# Nanobody design against the S4 domain of a tyrosine–tRNA ligase

The target is the S4 RNA-binding domain of tyrosine–tRNA ligase from Lactobacillus acidophilus. The site covers the strands near its C-terminus, neighbouring loops and one helix residue.

Target sequence: KNIVDFLVDTKIEPSKRQAREDVKNGAIYVNGDREQSVDFEVDPSSAFDGKYVIIRKGKRKYTLVTI

Starting nanobody: DVQLVESGGGLVQAGGSLRLSCAASGFTISNEIMYWGRQAPGKGREWVSGIIPLFDLLAYASSVKGRFTISRDNAKNTLYLQMNNLKPEDTALYYCVKARYRPTNPNILEWTDDYWGQGTQVTVSS

Predicted starting complex, target first:
Amino acid sequence: KNIVDFLVDTKIEPSKRQAREDVKNGAIYVNGDREQSVDFEVDPSSAFDGKYVIIRKGKRKYTLVTI
Amino acid sequence: DVQLVESGGGLVQAGGSLRLSCAASGFTISNEIMYWGRQAPGKGREWVSGIIPLFDLLAYASSVKGRFTISRDNAKNTLYLQMNNLKPEDTALYYCVKARYRPTNPNILEWTDDYWGQGTQVTVSS
């Protein structure tokens, strides 16, 4: 699943526009890595144990999502 | 009072190993989300490794996976980070964090940092 759709579907971001902006601006970290490509794919290969994705938004806000 | 005290840092040559400890008081670590973060001079905070007990999950940032091992000793109320095959880019102040979390829905767990320690310096020379 595309990172922008993932962030909106999980309600981490309120809209696709905001999600694209936050990714491009470097505010989004996937499993500890900053992701600035709006084309990044969230899939089992990028998940802990194939199931868990940890998103950091900004400096201190974390969300664990089960996929 | 909640306190987190990190120790075990130091100067080590590349390829070496260190074990960091985080002694916790004022709460019991066994069911808490806890993680190690690090910060190099002039850089932002980096999440390194965490324990999420609800899912029996040990998680690692890609930059340390396979080299670092997080663990804990509930009897000593202490969190550990075993760091092997250290590289100069691992140089940073390492700190442990207790998270504050709130339930949202069955597939999503949100948290923020609650308490953190002063950190222990790790310096890896080339």
């Amino acid at each position: 699943k595309n990172i922008v759709d993932f962030l909106v579907d999980t309600k981490i971001e309120p809209s696709k526009r905001q999600a694209r902006e936050d990714v491009k601006n470097g505010a989004i970290y996937v499993n500890g890595d900053r992701e600035q490509s709006v084309d990044f794919e969230v899939d089992p290969s990028s998940a802990f144990d194939g199931k868990y994705v940890i998103i950091r938004k900004g400096k201190r806000k974390y969300t664990l999502v089960t996929i | 009072d909640v306190q987190l005290v990190e120790s075990g840092g130091g100067l080590v040559q590349a390829g070496g190993s260190l074990r960091l400890s985080c002694a916790a008081s004022g709460f019991t670590i066994s069911n808490e989300i806890m993680y190690w973060g690090r910060q190099a001079p002039g850089k932002g905070r980096e999440w390194v490794s965490g324990i999420i007990p609800l899912f029996d999950l040990l998680a690692y940032a890609s930059s340390v996976k396979g080299r670092f091992t997080i663990s804990r000793d509930n009897a000593k109320n202490t969190l550990y980070l075993q760091m092997n095959n250290l590289k100069p880019e691992d140089t940073a102040l390492y700190y442990c964090v207790k998270a504050r979390y709130r339930p949202t829905n069955p597939n999503i767990l949100e948290w923020t940092d609650d308490y953190w320690g002063q950190g222990t310096q790790v310096t890896v020379s080339s």

All structures and effects on binding here come from computational prediction, not measurement. Numbering runs sequentially along each chain, without an antibody scheme. Mutations are always in the binder, and each candidate is compared with the parent sequence, the best design up to that point.

## CDR3 along the target's strand

The starting binder's CDR3 runs beside target residues Arg60 to Thr66, making backbone hydrogen bonds. Its CDR1, CDR2 and framework cover the target's Phe48, Tyr52, Ile54, Tyr62 and Leu64.

With aspartate in place of Leu109 and isoleucine in place of Thr112, the binder is predicted to hold the target less firmly. In the parent, Leu109 pairs its backbone with target Leu64, while Thr112 only grazes target Arg60. The candidate has no reliable placement, though aspartate's poor fit to strand geometry may contribute.

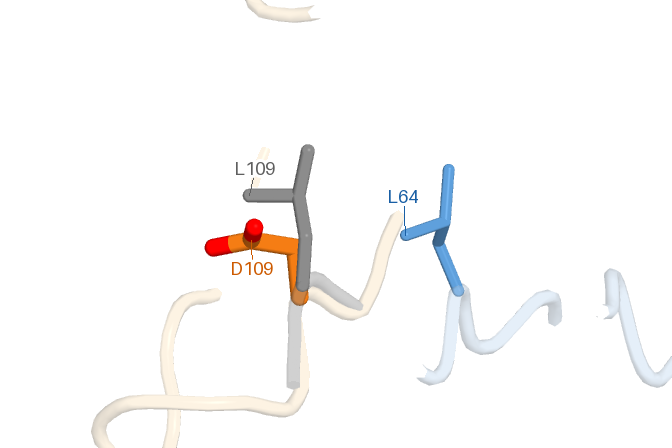
Aspartate in place of Leu109 near target Leu64, with the old side chain gray, the new one orange and target residues blue. Here and below, any dashes link polar atoms that lie close in one sampled model; a bond that most other predictions lack is treated as absent in the text.

As a variant of the parent sequence, the candidate with threonine in place of Ile108 and glycine in place of Glu110 is a weaker predicted binder. The original side chains rest on target Thr10 and Thr63, respectively. The model cannot place this candidate confidently; smaller side chains and glycine's flexibility could both loosen the strand pairing.

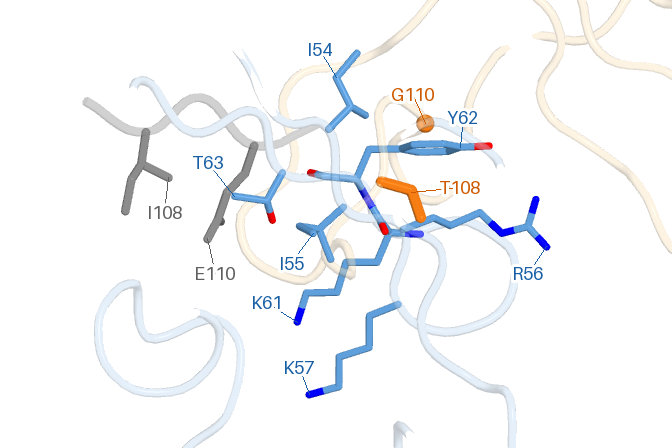
Threonine at 108 and glycine at 110, laid onto the parent's pose, with target residues including Lys61, Tyr62 and Thr63.

## CDR1, CDR2 and the aromatic surface

The mutations placing isoleucine at Tyr35 and glycine at Phe55 compromise predicted affinity. Tyr35 in CDR1 lies against target Tyr62 and hydrogen-bonds to it, while Phe55 in CDR2 covers target Tyr52 and Leu64. No dependable pose emerges, plausibly because two rings that bury hydrophobic surface are gone.

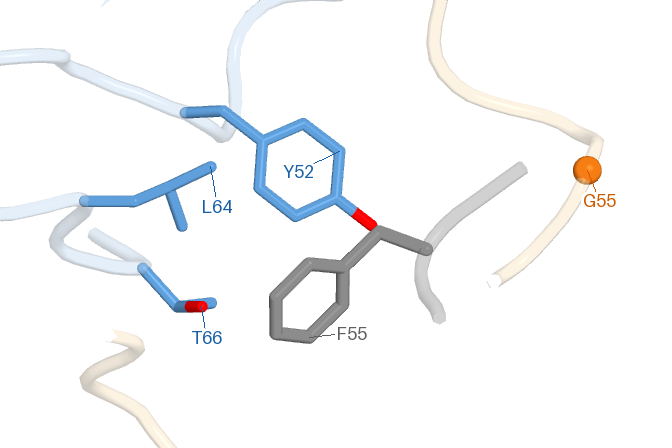
Glycine in place of Phe55, laid onto the parent's pose, with target Tyr52, Leu64 and Thr66.

Our model suggests that asparagine in place of Ala59, with methionine in place of Leu109, hinders recognition of the target. Ala59 in CDR2 sits against target Phe48, where a larger, polar group may fit poorly. The binding mode is unresolved, so the fate of the backbone bond at 109 is unknown.

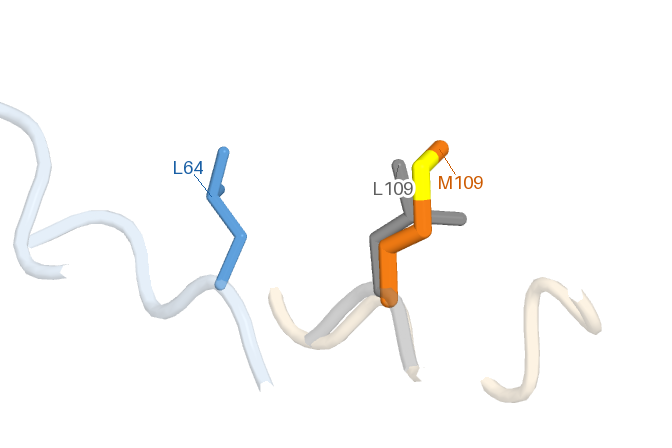
Methionine in place of Leu109, with target Leu64.

Isoleucine in place of Ala59 and glutamate in place of Leu109 likely make a looser binder, according to the model. Again the docking is uncertain. Isoleucine is nonpolar, so any trouble beside target Phe48 may be one of size, although the new charge at 109 could equally be responsible.

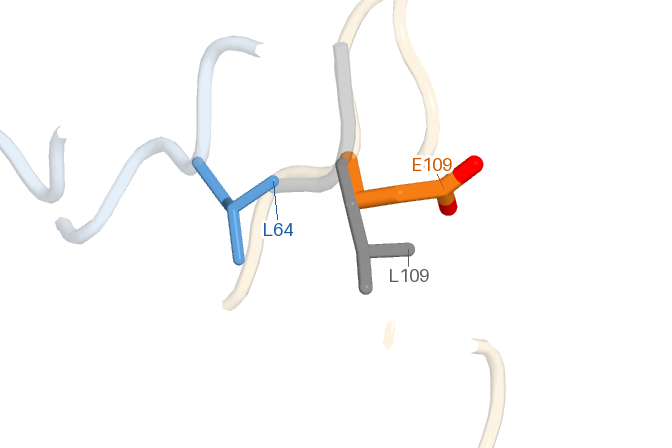
Glutamate in place of Leu109, with target Leu64.

With glutamine in place of Glu110 and phenylalanine in place of Trp111, the binder is predicted to hold the target more firmly. Gln110 still rests on target Thr63. Phe111 keeps the packing and backbone bond with target Tyr62 but gives up tryptophan's reach to Ile54 and Leu64, while binder Asn107 gains contact with target Thr66. The smaller ring may let CDR3 settle better, though neither mutation is tested alone. This candidate becomes the parent sequence.

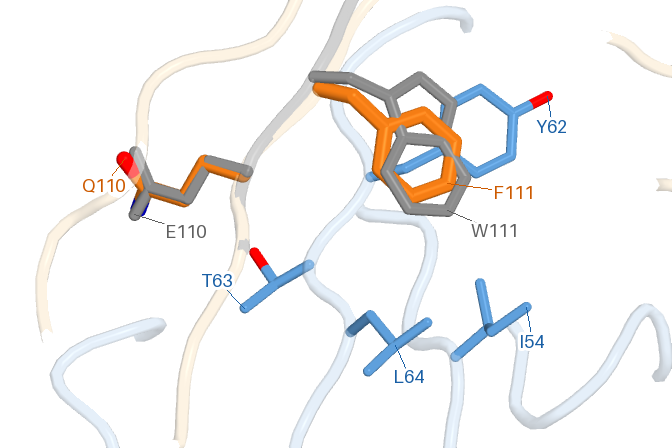
Phenylalanine at 111 and glutamine at 110, with target Ile54, Tyr62, Thr63 and Leu64.

As a variant of that parent, the candidate with tryptophan in place of Tyr35 and tyrosine in place of Phe55 is a stronger predicted binder. Trp35 stays against target Tyr62 without the old hydrogen bond, and Tyr55 still covers target Tyr52 and Leu64. Binder Asp113 gains a salt bridge to target Arg60, while binder Trp47 and Gln110 ease away from target Tyr62 and Thr63. The broader ring and the charge pair may outweigh those losses. Both mutations carry forward.

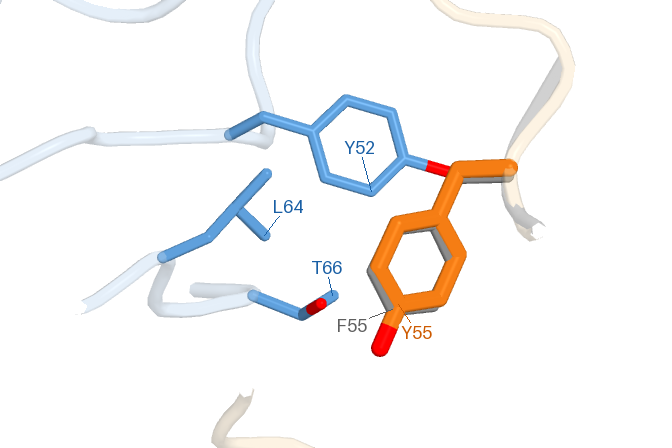
Tyrosine in place of Phe55, with target Tyr52, Leu64 and Thr66.

The mutations placing valine at Ile52 and glutamate at Ala59 severely compromise predicted affinity. In the parent, these CDR2 residues touch target Leu64 and Phe48, respectively. The model finds no convincing arrangement; valine may fall short of the leucine, and burying a charge against phenylalanine would be costly.

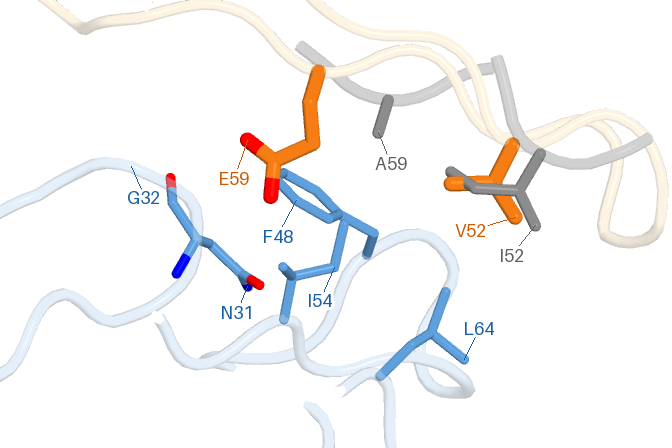
Glutamate at 59 and valine at 52, with target residues including Phe48, Ile54 and Leu64.

## Tyr62 and the two ends of the target strand

Our model suggests that methionine in place of both Trp35 and Leu109 hinders recognition. Met35 still touches target Tyr62, and Met109 keeps the backbone bond to target Leu64. Binder Trp47 gains contacts, but Asp113 trades its salt bridge with target Arg60 for a bond between backbones. A flexible chain at 35 may support the interface less well than a flat ring.

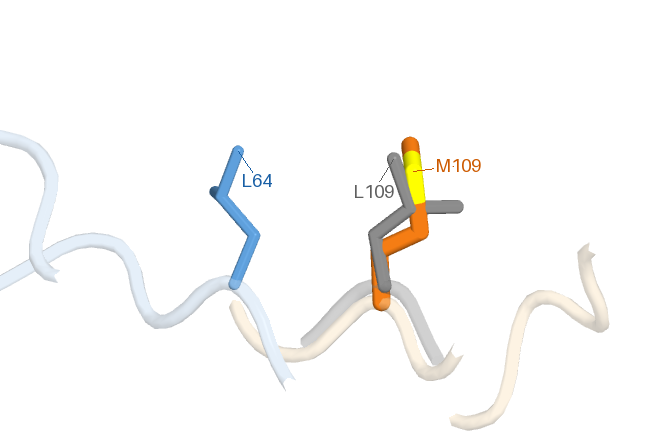
Methionine in place of Leu109, with target Leu64.

Tryptophan in place of Tyr55 and valine in place of Asp113 likely make a much looser binder, in the model. Trp55 keeps target Leu64 but shifts from Tyr52 to Thr66. Val113 retains a backbone hydrogen bond to target Arg60 but cannot pair with its charge, and binder Thr112 loses its bond to that residue's backbone. New contacts earlier in CDR3 apparently do not compensate.

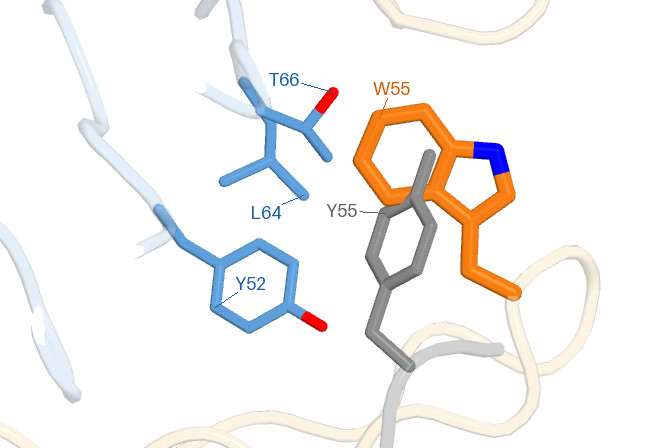
Tryptophan in place of Tyr55, with target Tyr52, Leu64 and Thr66.

With lysine in place of Asn107 and glutamate in place of Gln110, the binder is predicted to hold the target more firmly. Lys107 keeps the backbone bond to target Thr66 and also lays its long side chain against it. Position 110, back to its starting identity, only brushes target Tyr62 and Thr63 either way. The added packing is a plausible cause, though the mutations are not separated. This is the new parent sequence.

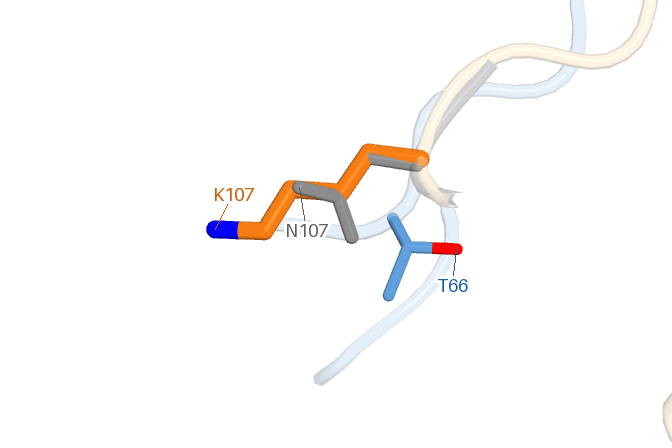
Lysine in place of Asn107, with target Thr66.

As a variant of this parent, the candidate with valine in place of Ile52 and tyrosine in place of Phe111 is a far weaker predicted binder. The parent's residues lie against target Leu64 and Tyr62, respectively, and the candidate cannot be positioned with confidence. A shorter side chain at 52 or a hydroxyl without a partner at 111 could be responsible.

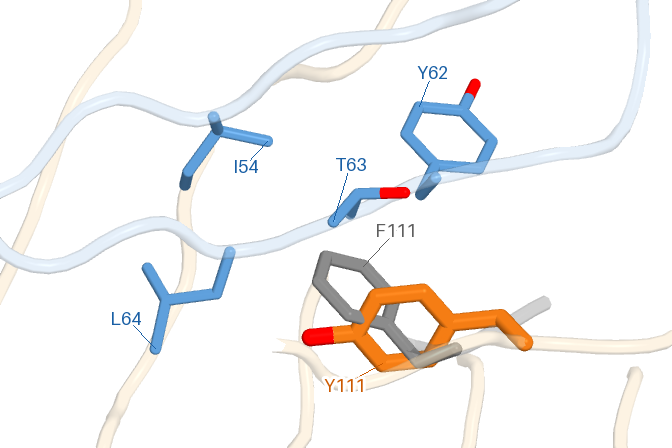
Tyrosine in place of Phe111, with target Ile54, Tyr62, Thr63 and Leu64.

The mutations placing asparagine at Lys107 and glycine at Asp113 compromise predicted affinity. Asn107 keeps only the backbone bond to target Thr66. Gly113 hardly reaches target Arg60, losing aspartate's hydrogen bond, packing and salt bridge. Both ends of the paired segment thus seem less secure, despite new framework contacts.

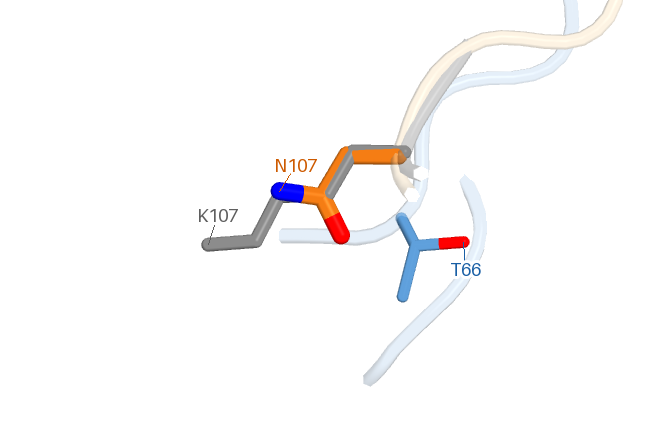
Asparagine in place of Lys107, with target Thr66.

Our model suggests that leucine in place of Ile108, with valine in place of Phe111, greatly hinders recognition. Leu108 keeps target Thr10 and adds Val65. Val111 preserves the backbone bond to target Tyr62 but no longer lies against its ring, suggesting that strand pairing needs side-chain support here.

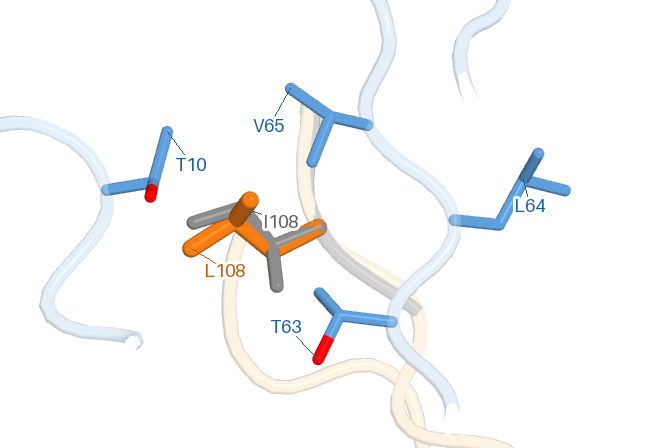
Leucine in place of Ile108, with target Thr10, Thr63, Leu64 and Val65.

Leucine in place of Trp35 and threonine in place of Ile108 likely make a much looser binder, by prediction. Leu35 still meets target Tyr62, while Thr108 leaves target Thr10 for Thr63 and Val65. Binder Lys107 loses its packing on target Thr66, and Asp113 loses its salt bridge, so the smaller side chains may unseat CDR3 more widely.

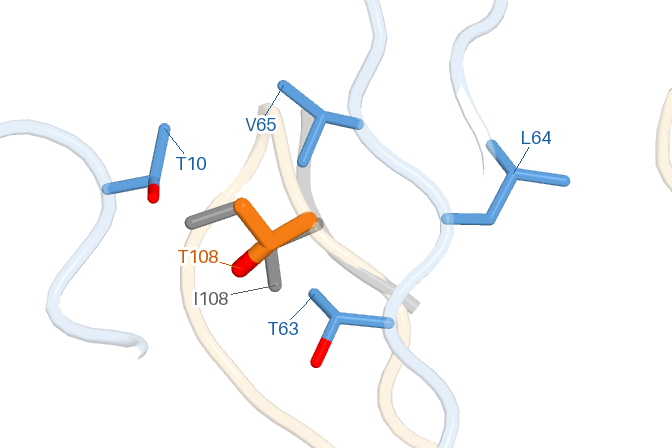
Threonine in place of Ile108, with target Thr10, Thr63, Leu64 and Val65.

## The Tyr52 patch and the CDR3 contacts

With phenylalanine in place of Tyr55 and serine in place of Asp113, the binder is predicted to hold the target far less firmly. Phe55 covers the same target residues, Tyr52 and Leu64. Ser113 hydrogen-bonds to target Arg60, but the salt bridge and binder Thr112's bond to the Arg60 backbone disappear. A neutral hydrogen bond may be a poor substitute for the charge.

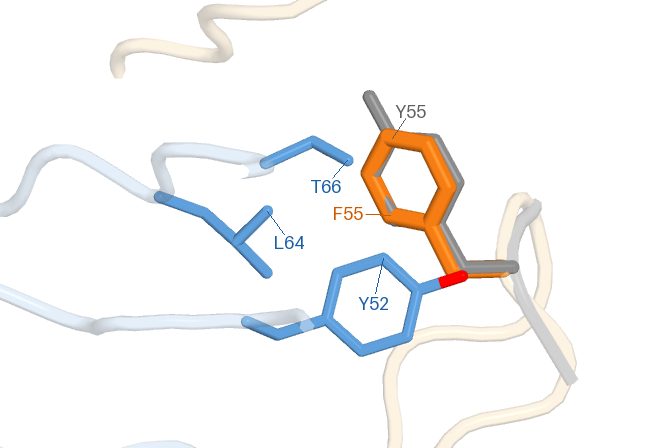
Phenylalanine in place of Tyr55, with target Tyr52, Leu64 and Thr66.

As a variant of the parent sequence, the candidate with lysine in place of Leu57 and tyrosine in place of Phe111 is a much weaker predicted binder. Leu57 in CDR2 lies on target Tyr52, so lysine brings charge to a hydrophobic contact. As with the earlier Tyr111 candidate, no trustworthy pose results, which casts suspicion on the hydroxyl without isolating it.

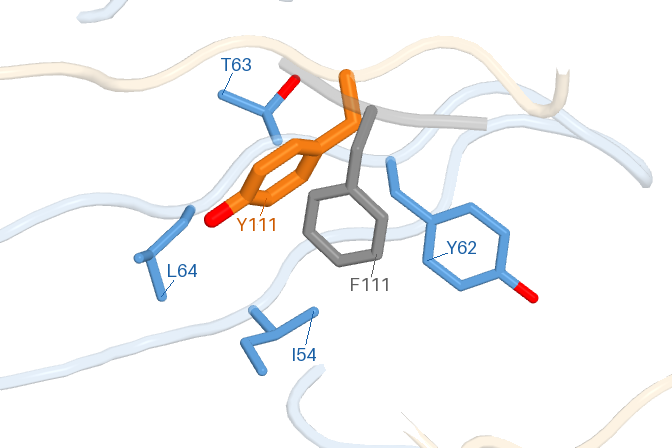
Tyrosine in place of Phe111, with target Ile54, Tyr62, Thr63 and Leu64.

The mutations placing tryptophan at Tyr55 and phenylalanine at Leu57 sharply compromise predicted affinity. Trp55 keeps target Tyr52 and Leu64, and Phe57 extends from target Tyr52 to Phe48 and Ile54. Binder Trp47 loses target Phe48 and gains Tyr62. Crowding is possible, but the contacts do not explain so large a drop.

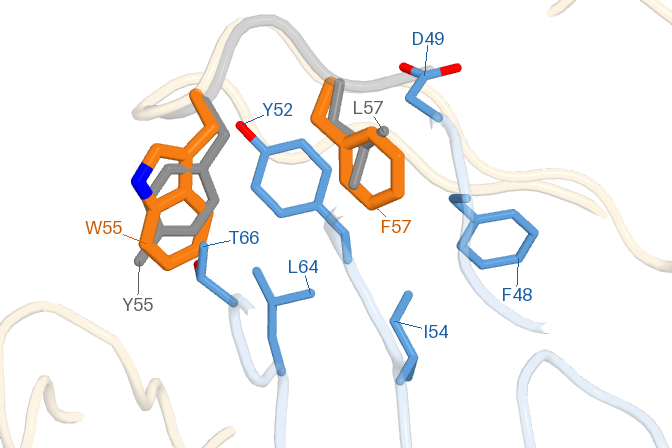
Phenylalanine at 57 and tryptophan at 55, with target residues including Phe48, Tyr52, Ile54 and Leu64.

Our model suggests that aspartate in place of Tyr55, with tryptophan in place of Phe111, strongly hinders recognition. Asp55 forms a salt bridge with target Lys51 and a hydrogen bond with Tyr52, but no longer covers Tyr52 and Leu64. Trp111 regains target Ile54 and Leu64, while binder Thr112 loses its bond to target Arg60. Polar contacts at 55 seem unable to replace a ring.

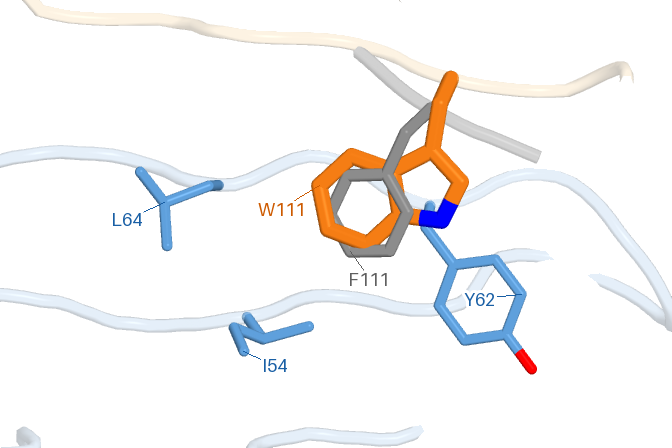
Tryptophan in place of Phe111, with target Ile54, Tyr62 and Leu64.

## The complete interface

The best design differs from the start by Trp35, Tyr55, Lys107 and Phe111. It is predicted to bind far better, with moderate confidence in the modelled interface.

Final sequence: DVQLVESGGGLVQAGGSLRLSCAASGFTISNEIMWWGRQAPGKGREWVSGIIPLYDLLAYASSVKGRFTISRDNAKNTLYLQMNNLKPEDTALYYCVKARYRPTNPKILEFTDDYWGQGTQVTVSS

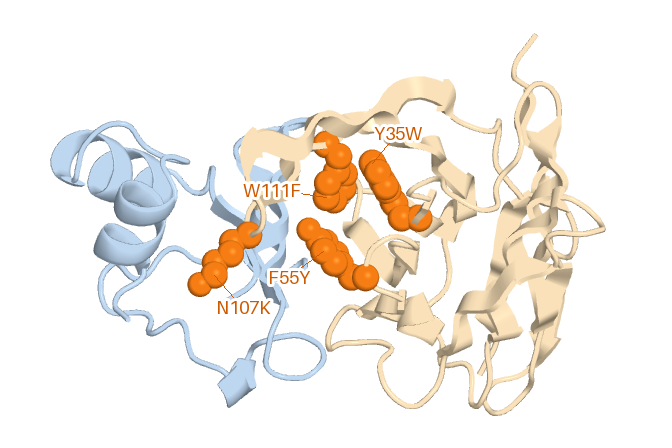
The final complex, with the target pale blue, the binder pale orange and side chains that differ from the start as orange spheres.

Because mutations come in pairs, preferences at single positions are inferences. The predictions favor a CDR3 whose backbone pairs with target Thr66, Leu64 and Tyr62 through binder positions 107, 109 and 111. Lysine at 107 packs along target Thr66, isoleucine at 108 reaches target Thr10, and leucine is favored at 109. At the other end, aspartate at 113 answers the charge of target Arg60, supported by binder Thr112.

Around target Tyr62, the predictions favor aromatic rings: tryptophan at binder position 35 and phenylalanine at 111. Target Tyr52 and Leu64 suit tyrosine at 55, flanked by isoleucine at 52 and leucine at 57. Target Phe48 suits a small alanine at 59 alongside framework Trp47.

The predictions argue against non-aromatic residues at 35, 55 or 111, tyrosine at 111, and removing the charge at 113. They also disfavor shortening 52, enlarging 59, and adding charge or bulk at 55 and 57, even where new contacts appear.